Mutating a minibinder against a Corynebacterium cysteine hydrolase

The surface this minibinder covers, on a cysteine hydrolase from an unclassified Corynebacterium, is built mostly from helices and loops, and mixes aromatic and aliphatic side chains with polar and charged ones. All structures and binding outcomes here are computed, not measured.

Target sequence: MCTESLEHQAIQEMNGVDALVVIDVQEWIVSLDLFPVTGQKLAHKIENMVEKWRELYPNKPVVWIAFLRADGSDGGLDGRAGLSIRKADDEALLIKYGISAFQGTRLHHYLSEHDVRSFITVGIATDYAIAATALDAIQHGYQVWVPADGCVATSAYAHKKTLEKLSERGVCTKPYGLTVSPNNT

Starting binder, 69 residues: SEEEEFKRRAEAILAALRERSEEAYQLQLESYERILRSPRNSDQRAFFLEQALAYLRDFVSEEEWRRFQ

The predicted pose of the binder on its target:
């Protein structure tokens, strides 16, 4: 047990979850001042995770959540609010105008239709959409994994503090760990 | 100015959070202060207001929440 690598443990935990939910990884949001790593580094890590998910679990859904401003000032999905990672045609895209991915969306219905009981969620921001979505998921009875290295926040303090609170509520926050150095120079 | 309006709205939201949850206040305050130190990104200010206002909704009545719009 103590000799098991973080990478091996992350792979096992990924096998134990029914869906991958990617939240608000969008061009203008990725460009914000985000912590503990940049939105660009996070987006690259999530892209690798999604690619590996598609290879290993083609029968488990990937759900993309996009935040849009109601007044269109974000340029919409064809502009600055577009996803930073390529969505496959058979993957769902849900639009939200609020903080939680459950708020005003059919996420719960979609997950129920696909017999999802547990899911991993990644994206932006730890202290806003990620936290609100994870807590709503607990309320709905889901098991939820928010990998500590799968999200970024508006500050390093908010990132750390929010993950501690989620962990106290029963959300798994262990790091995912799989893709730490694909771009070694 | 747009920056002065941002500060007015942000500080009103922060004051409302502080009255209801010191912890929620401290989380939002750190983000706010970081934005003040990097003043020229309107997307960053808009993001803060949208998320902080949505966050506040869980701590106040619907009538109170509308006053911060």
């Amino acid at each position: 047990m103590c000799t098991e690598s973080l990478e091996h443990q992350a792979i096992q935990e990924m096998n134990g979850v029914d869906a991958l939910v990617v939240i608000d990884v969008q061009e203008w949001i990725v460009s914000l001042d985000l912590f503990p790593v940049t939105g660009q580094k996070l987006a690259h890590k999530i892209e690798n995770m999604v690619e590996k998910w598609r290879e290993l679990y083609p029968n488990k859904p990937v759900v993309w959540i996009a935040f849009l401003r109601a007044d269109g000032s974000d340029g919409g999905l064809d502009g600055r609010a577009g996803l930073s990672i390529r969505k496959a045609d058979d993957e769902a895209l849900l639009i939200k105008y609020g903080i939680s991915a459950f708020q005003g969306t059919r996420l719960h219905h979609y997950l129920s239709e696909h017999d999802v009981r547990s899911f991993i969620t990644v994206g932006i921001a730890t202290d806003y959409a990620i936290a609100a979505t994870a807590l709503d998921a607990i309320q709905h009875g889901y098991q939820v994994w928010v990998p500590a290295d799968g999200c970024v926040a508006t500050s390093a303090y908010a990132h750390k503090k929010t993950l501690e609170k989620l962990s106290e509520r029963g959300v798994c926050t262990k790091p995912y760990g799989l893709t730490v150095s694909p771009n070694n120079t | 100015s747009e920056e002065e309006e941002f500060k007015r709205r942000a500080e009103a939201i922060l004051a409302a959070l502080r009255e209801r949850s010191e912890e929620a206040y401290q989380l939002q305050l750190e983000s706010y202060e970081r934005i003040l130190r990097s003043p020229r990104n309107s997307d960053q200010r808009a993001f803060f207001l949208e998320q902080a206002l949505a966050y506040l909704r869980d701590f106040v009545s619907e009538e109170e929440w509308r006053r911060f719009q």

The binder meets this surface with its second and third helices. Helix 2 lies along target Tyr157 and Ala158 and hydrogen-bonds to target Tyr128, Thr154 and Ser155. Helix 3 covers target Trp28, Leu32, Phe67 and Ile99 and forms salt bridges with target Arg69 and Arg80. Each mutant is made from, and compared with, the working design, meaning the best binder so far.

In helix 3, p.Phe47Met ranks worse. The binder's phenylalanine rests against target Trp28, Leu32 and Thr154, whereas the methionine mutant cannot be placed reliably on the target. A flexible chain may fill this largely nonpolar patch less well than a flat ring.

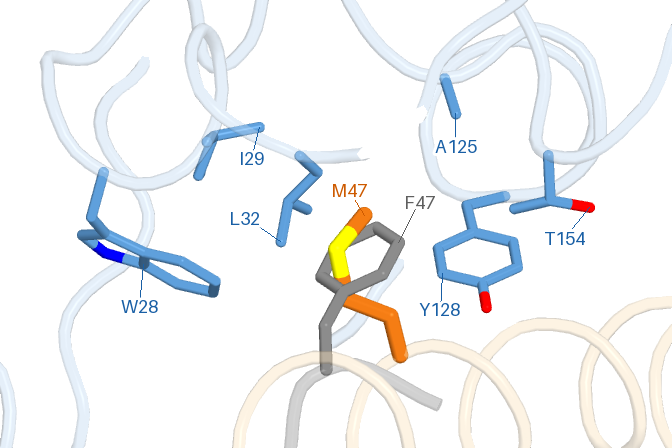
Binder p.Phe47Met, with the old side chain in gray, the new one in orange, and target residues including Trp28, Leu32 and Thr154 in blue. The close-ups each come from a single predicted structure, whose polar contacts are dashed; the discussion ignores those that don't recur across predictions.

With p.Gln44Val and p.Gln51Lys, both in helix 3, the modelled interaction gets weaker. Binder Gln44 touches target Leu32 and hydrogen-bonds to the backbone of target Asp33, while binder Gln51 leans on target Tyr128. Valine's side chain cannot make that bond, but the mutant's binding mode is uncertain and neither mutation can be singled out.

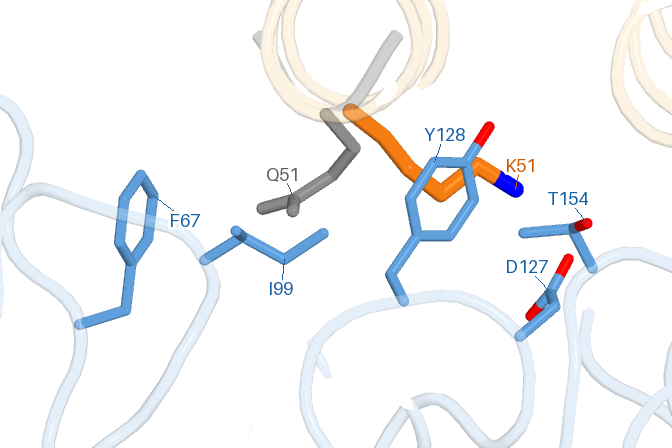
Mutation p.Gln51Lys, overlaid on the earlier pose, with target Phe67, Ile99 and Tyr128.

The helix 2 mutant p.Arg34Ala ranks better. Arginine lies against target Phe35; alanine only grazes target Thr154, and binder Glu30 loses its packing against target Ser155. These contacts do not explain the gain, though alanine's preference for helices may contribute. The mutation enters the working design.

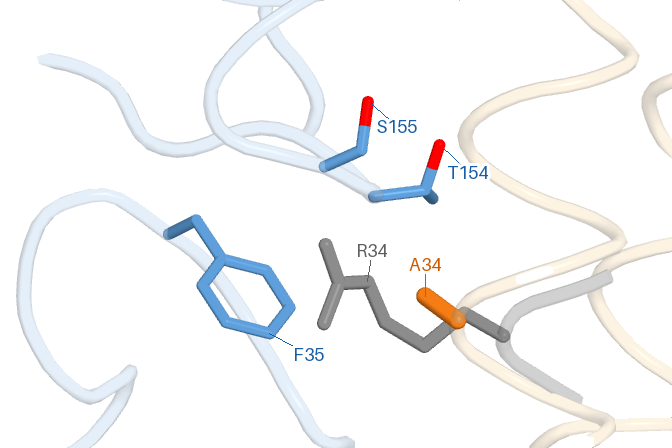
Mutation p.Arg34Ala beside target Phe35, Thr154 and Ser155.

Back in helix 3, p.Phe47Tyr makes the modelled interaction stronger and is carried forward. Both rings touch target Trp28, Leu32, Tyr128 and Thr154. Unlike methionine, tyrosine preserves the aromatic shape, and its hydroxyl may suit the polar rim of the patch, although no new hydrogen bond appears.

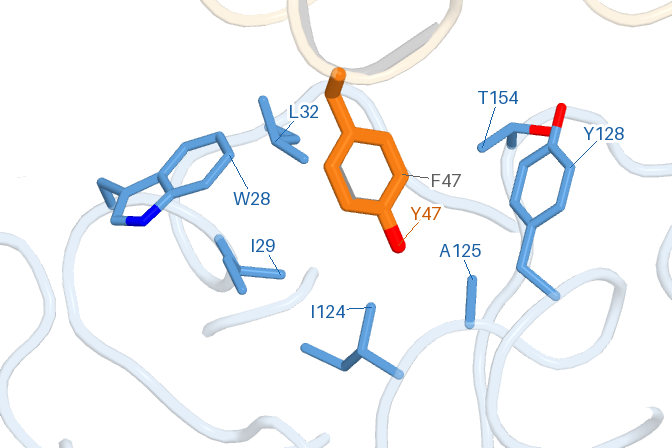
Mutation p.Phe47Tyr among target Trp28, Leu32, Tyr128 and Thr154.

A turn away, p.Gln44Tyr ranks far worse. The bond to the target Asp33 backbone disappears, and the tyrosine meets target Leu32, Ala125, Tyr128 and Thr154 as the binder shifts. Binder Ser38, Arg40 and Asn41 now reach target Asp33, but binder Leu27 leaves target Ala158 and binder Gln28 leaves target Tyr128. Accommodating the ring seems to cost helix 2 part of its hold.

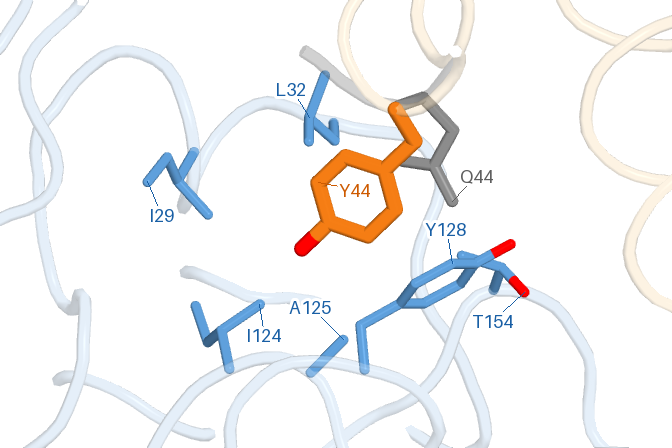
Mutation p.Gln44Tyr, with the old binder overlaid on the new pose, near target Leu32, Ala125, Tyr128 and Thr154.

The modelled interaction weakens with p.Ala52Gly in helix 3. Either residue makes only marginal contact with target Tyr128, so the interface offers no clear cause. Glycine's extra backbone freedom may make the helix less stable.

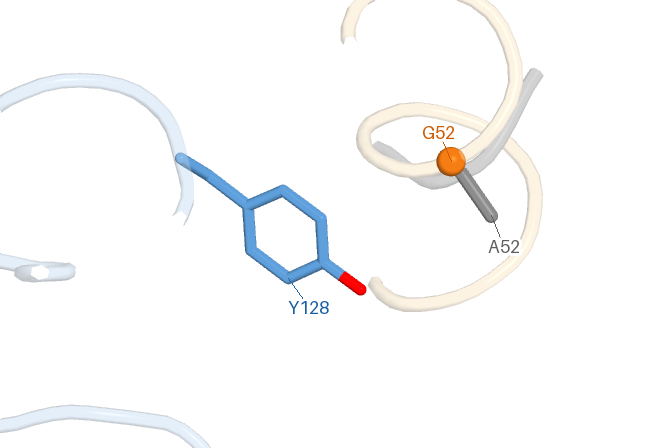
Mutation p.Ala52Gly near target Tyr128.

Also in helix 3, p.Phe48Asn ranks far worse. The phenylalanine hardly reaches target Tyr128, yet the mutant has no dependable placement on the target. The ring may support the binder's own structure in a way that a small polar side chain cannot.

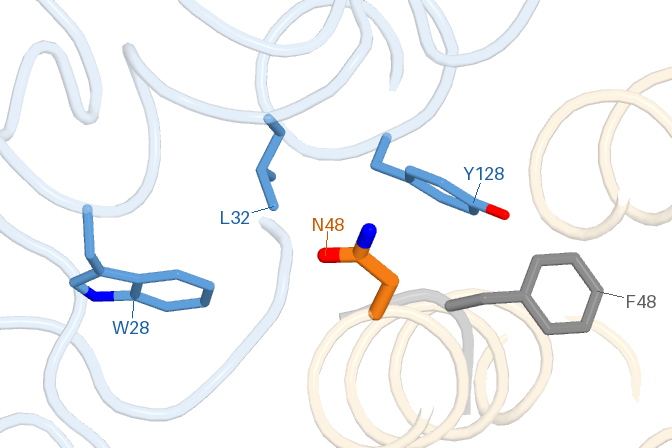
Mutation p.Phe48Asn, overlaid on the earlier pose, with target Tyr128.

Combining p.Leu27Glu and p.Gln28Glu in helix 2 makes the modelled interaction much weaker. In the working design, Leu27 touches target Ala158, and Gln28 both rests on and hydrogen-bonds to target Tyr128. The mutant's contacts are too uncertain to read. Added negative charge near target Asp127 is a plausible cause, with each mutation's share unknown.

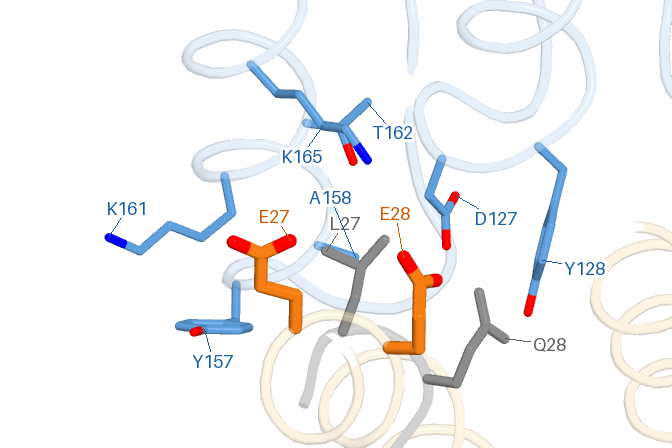
Mutations p.Leu27Glu and p.Gln28Glu, overlaid on the earlier pose, with target Asp127, Tyr128 and Ala158.

The helix 3 mutant p.Phe48Met ranks far worse. Methionine, like phenylalanine, only brushes target Tyr128. Elsewhere, binder Tyr47 gains contact with target Ile29, but binder Gln28 and Ser31 lose their hydrogen bonds to target Tyr128 and Thr154, respectively. Together with the asparagine result, this suggests that the ring holds other binder residues in position, and that hydrophobicity alone is not enough.

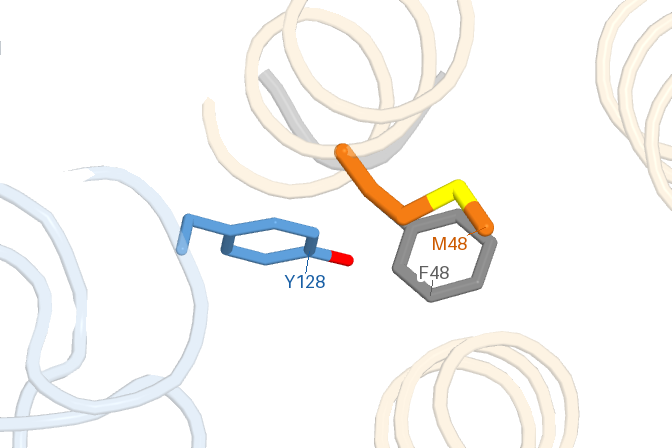
Mutation p.Phe48Met near target Tyr128.

When helix 2 carries p.Gln26Leu and p.Gln28Ile, the mutant ranks worse. Binder position 26 loses its faint contact with target Tyr157. Isoleucine still touches target Tyr128 but cannot hydrogen-bond to it, and binder Tyr47 loses contact with that same ring. The missing bond is a likely contributor, though the pair does not isolate it.

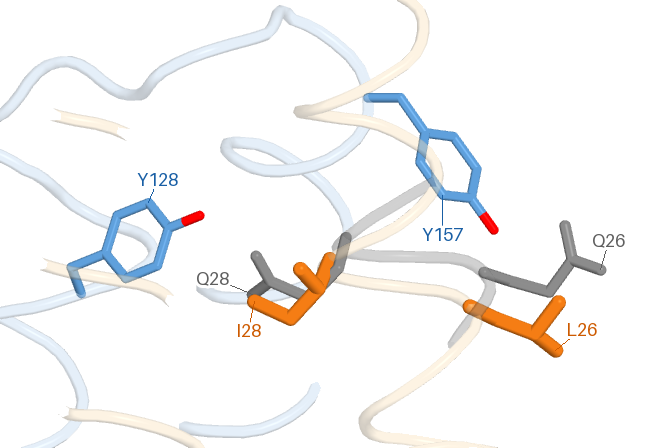
Mutations p.Gln26Leu and p.Gln28Ile with target Tyr128 and Tyr157.

Further along helix 3, p.Tyr55Trp weakens the modelled interaction. The binder's tyrosine sits against target Tyr128, while the larger tryptophan meets target Ile99 instead. The new aliphatic partner apparently does not repay the loss of the aromatic one.

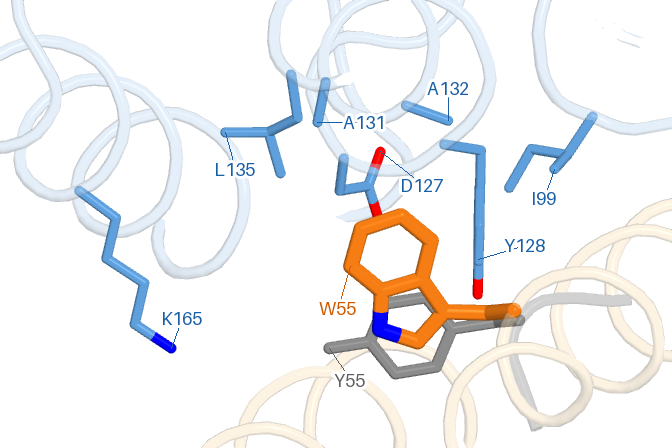
Mutation p.Tyr55Trp with target Ile99, Asp127 and Tyr128.

With p.Leu27Tyr in helix 2, the design ranks far worse. Leucine's contact with target Ala158 gives way to contacts with target Tyr157, Lys161 and Lys165, including a hydrogen bond to the Lys161 backbone. Binder Glu30 also regains target Ser155. More contacts need not mean a better fit: the spot beside the small target alanine may favor a compact nonpolar side chain.

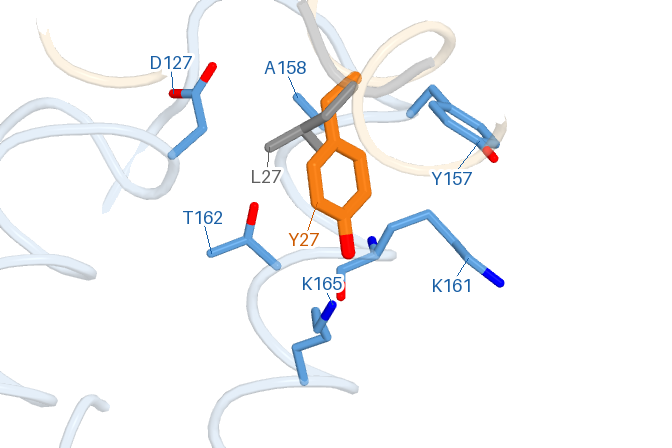
Mutation p.Leu27Tyr among target Tyr157, Ala158, Lys161 and Lys165.

At the neighboring position, p.Gln28Leu ranks worse. Glutamine's hydrogen bond and close contact with target Tyr128 dwindle to a glancing touch. Because this mutation comes alone, it supports what the isoleucine mutant suggests: a nonpolar side chain is a poor substitute for the amide here.

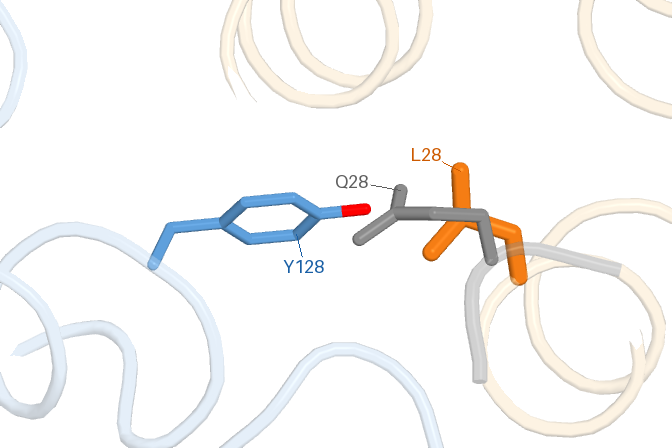
Mutation p.Gln28Leu beside target Tyr128.

Pairing p.Gln28Lys in helix 2 with p.Asn41Val in the following loop leaves the modelled interaction far weaker. Lysine keeps the contact and hydrogen bond with target Tyr128 and adds a salt bridge to target Asp127, while binder position 41 has no consistent partner before or after. The contacts leave the drop unexplained. Partly burying a charge could be costly, as could altering the loop.

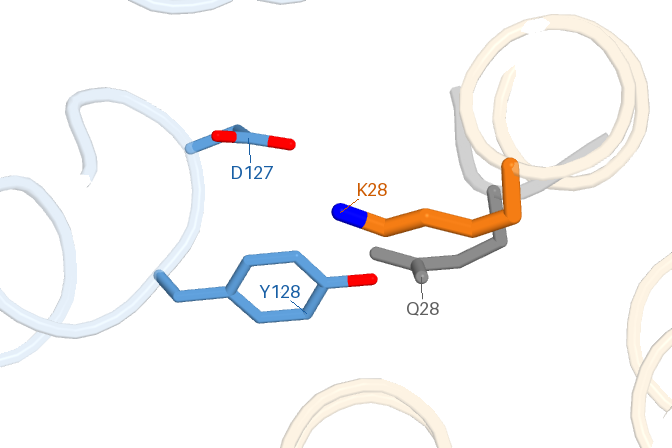
Mutation p.Gln28Lys with target Asp127 and Tyr128.

In helix 3, p.Asp43Phe together with p.Tyr47Phe ranks far worse. Binder Asp43 touches target Trp28 and forms a salt bridge with target Arg80, which phenylalanine cannot do. The other mutation undoes the earlier gain at the patch around target Trp28 and Leu32. Both may matter, but the mutant yields no trustworthy complex to inspect.

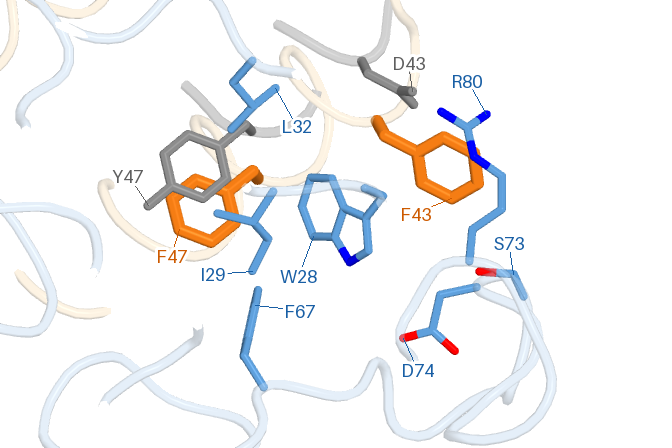
Mutations p.Asp43Phe and p.Tyr47Phe with target Trp28, Leu32 and Arg80.

The mutant with p.Ser38Gln in the loop and p.Gln51Met in helix 3 ranks about the same. Binder position 38 stays at the fringe of target Asp33. Methionine keeps target Tyr128 and adds target Phe67, and binder Tyr47 reaches target Ile29. The extra packing brings no net benefit, so the working design stays as it is.

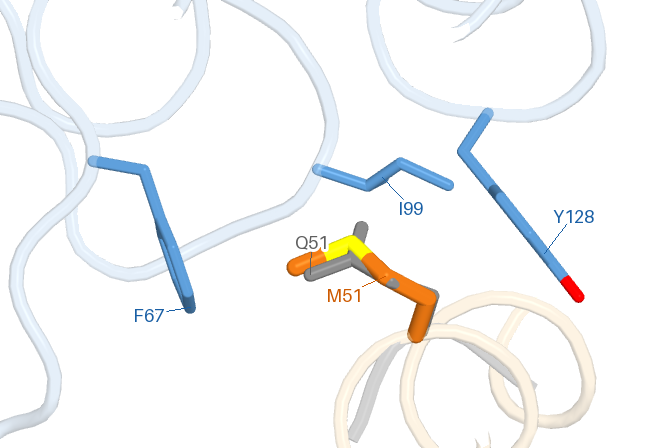
Mutation p.Gln51Met with target Phe67, Ile99 and Tyr128.

The modelled interaction becomes much weaker with p.Gln28Glu and p.Glu30Arg in helix 2. Binder Glu28 retains the contact and hydrogen bond with target Tyr128 but puts its negative charge close to target Asp127. Binder position 30 touches target Tyr157 either way. Repulsion would fit both mutants containing Glu28, although neither tests it alone.

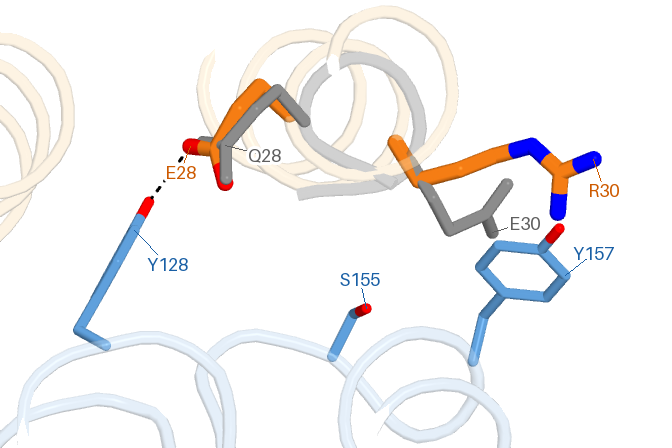
Mutations p.Gln28Glu and p.Glu30Arg with target Tyr128, Ser155 and Tyr157.

With p.Ser31Asn in helix 2 and p.Gln51Asn in helix 3, the mutant ranks far better and becomes the working design. Binder Ser31 hydrogen-bonds only to target Thr154, whereas Asn31 bonds to target Asp127, Tyr128, Thr154 and Ser155, including the Ser155 backbone. Binder Asn51 keeps the contact with target Tyr128. Elsewhere, binder Leu27 now touches target Asp127, binder Gln28 hydrogen-bonds to it, and binder Tyr47 meets target Ile29. An amide that both donates and accepts hydrogen bonds seems well suited to this polar cluster, but the gain belongs to the pair.

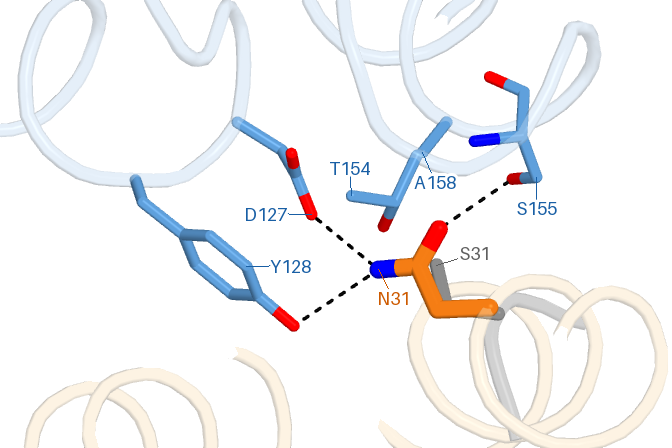
Mutation p.Ser31Asn among target Asp127, Tyr128, Thr154 and Ser155.

The best design overall carries p.Ser31Asn, p.Arg34Ala, p.Phe47Tyr and p.Gln51Asn. It ranks far better than the start, and its interface is predicted with confidence.

Final sequence: SEEEEFKRRAEAILAALRERSEEAYQLQLENYEAILRSPRNSDQRAYFLENALAYLRDFVSEEEWRRFQ

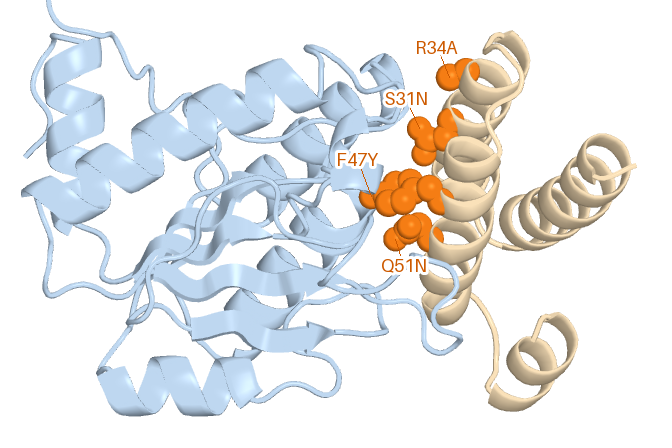
The whole final complex, with the target in pale blue, the binder in pale orange, and side chains that differ from the start as orange spheres.

Against this target, the predictions favor an aromatic ring at binder position 47, with tyrosine the best of those tried, over target Trp28, Ile29, Leu32 and Tyr128. They favor neutral amides facing the polar cluster around target Asp127 and Tyr128: Gln28, and Asn31 as tested alongside Asn51. They also favor leucine at binder position 27, alanine at 34, glutamine at 44 for the target Asp33 backbone, and tyrosine at 55 against target Tyr128. Binder Glu23, Asp43 and Glu50 pair with target Lys165, Arg80 and Arg69, respectively, though none is tested alone.

The predictions disfavor larger rings at binder positions 27, 44 and 55, nonpolar residues at 28 and, on the evidence of paired mutations only, a charge of either sign at 28. They also argue for keeping binder Phe48 and Ala52, which scarcely meet the target but may hold the binding helices in shape.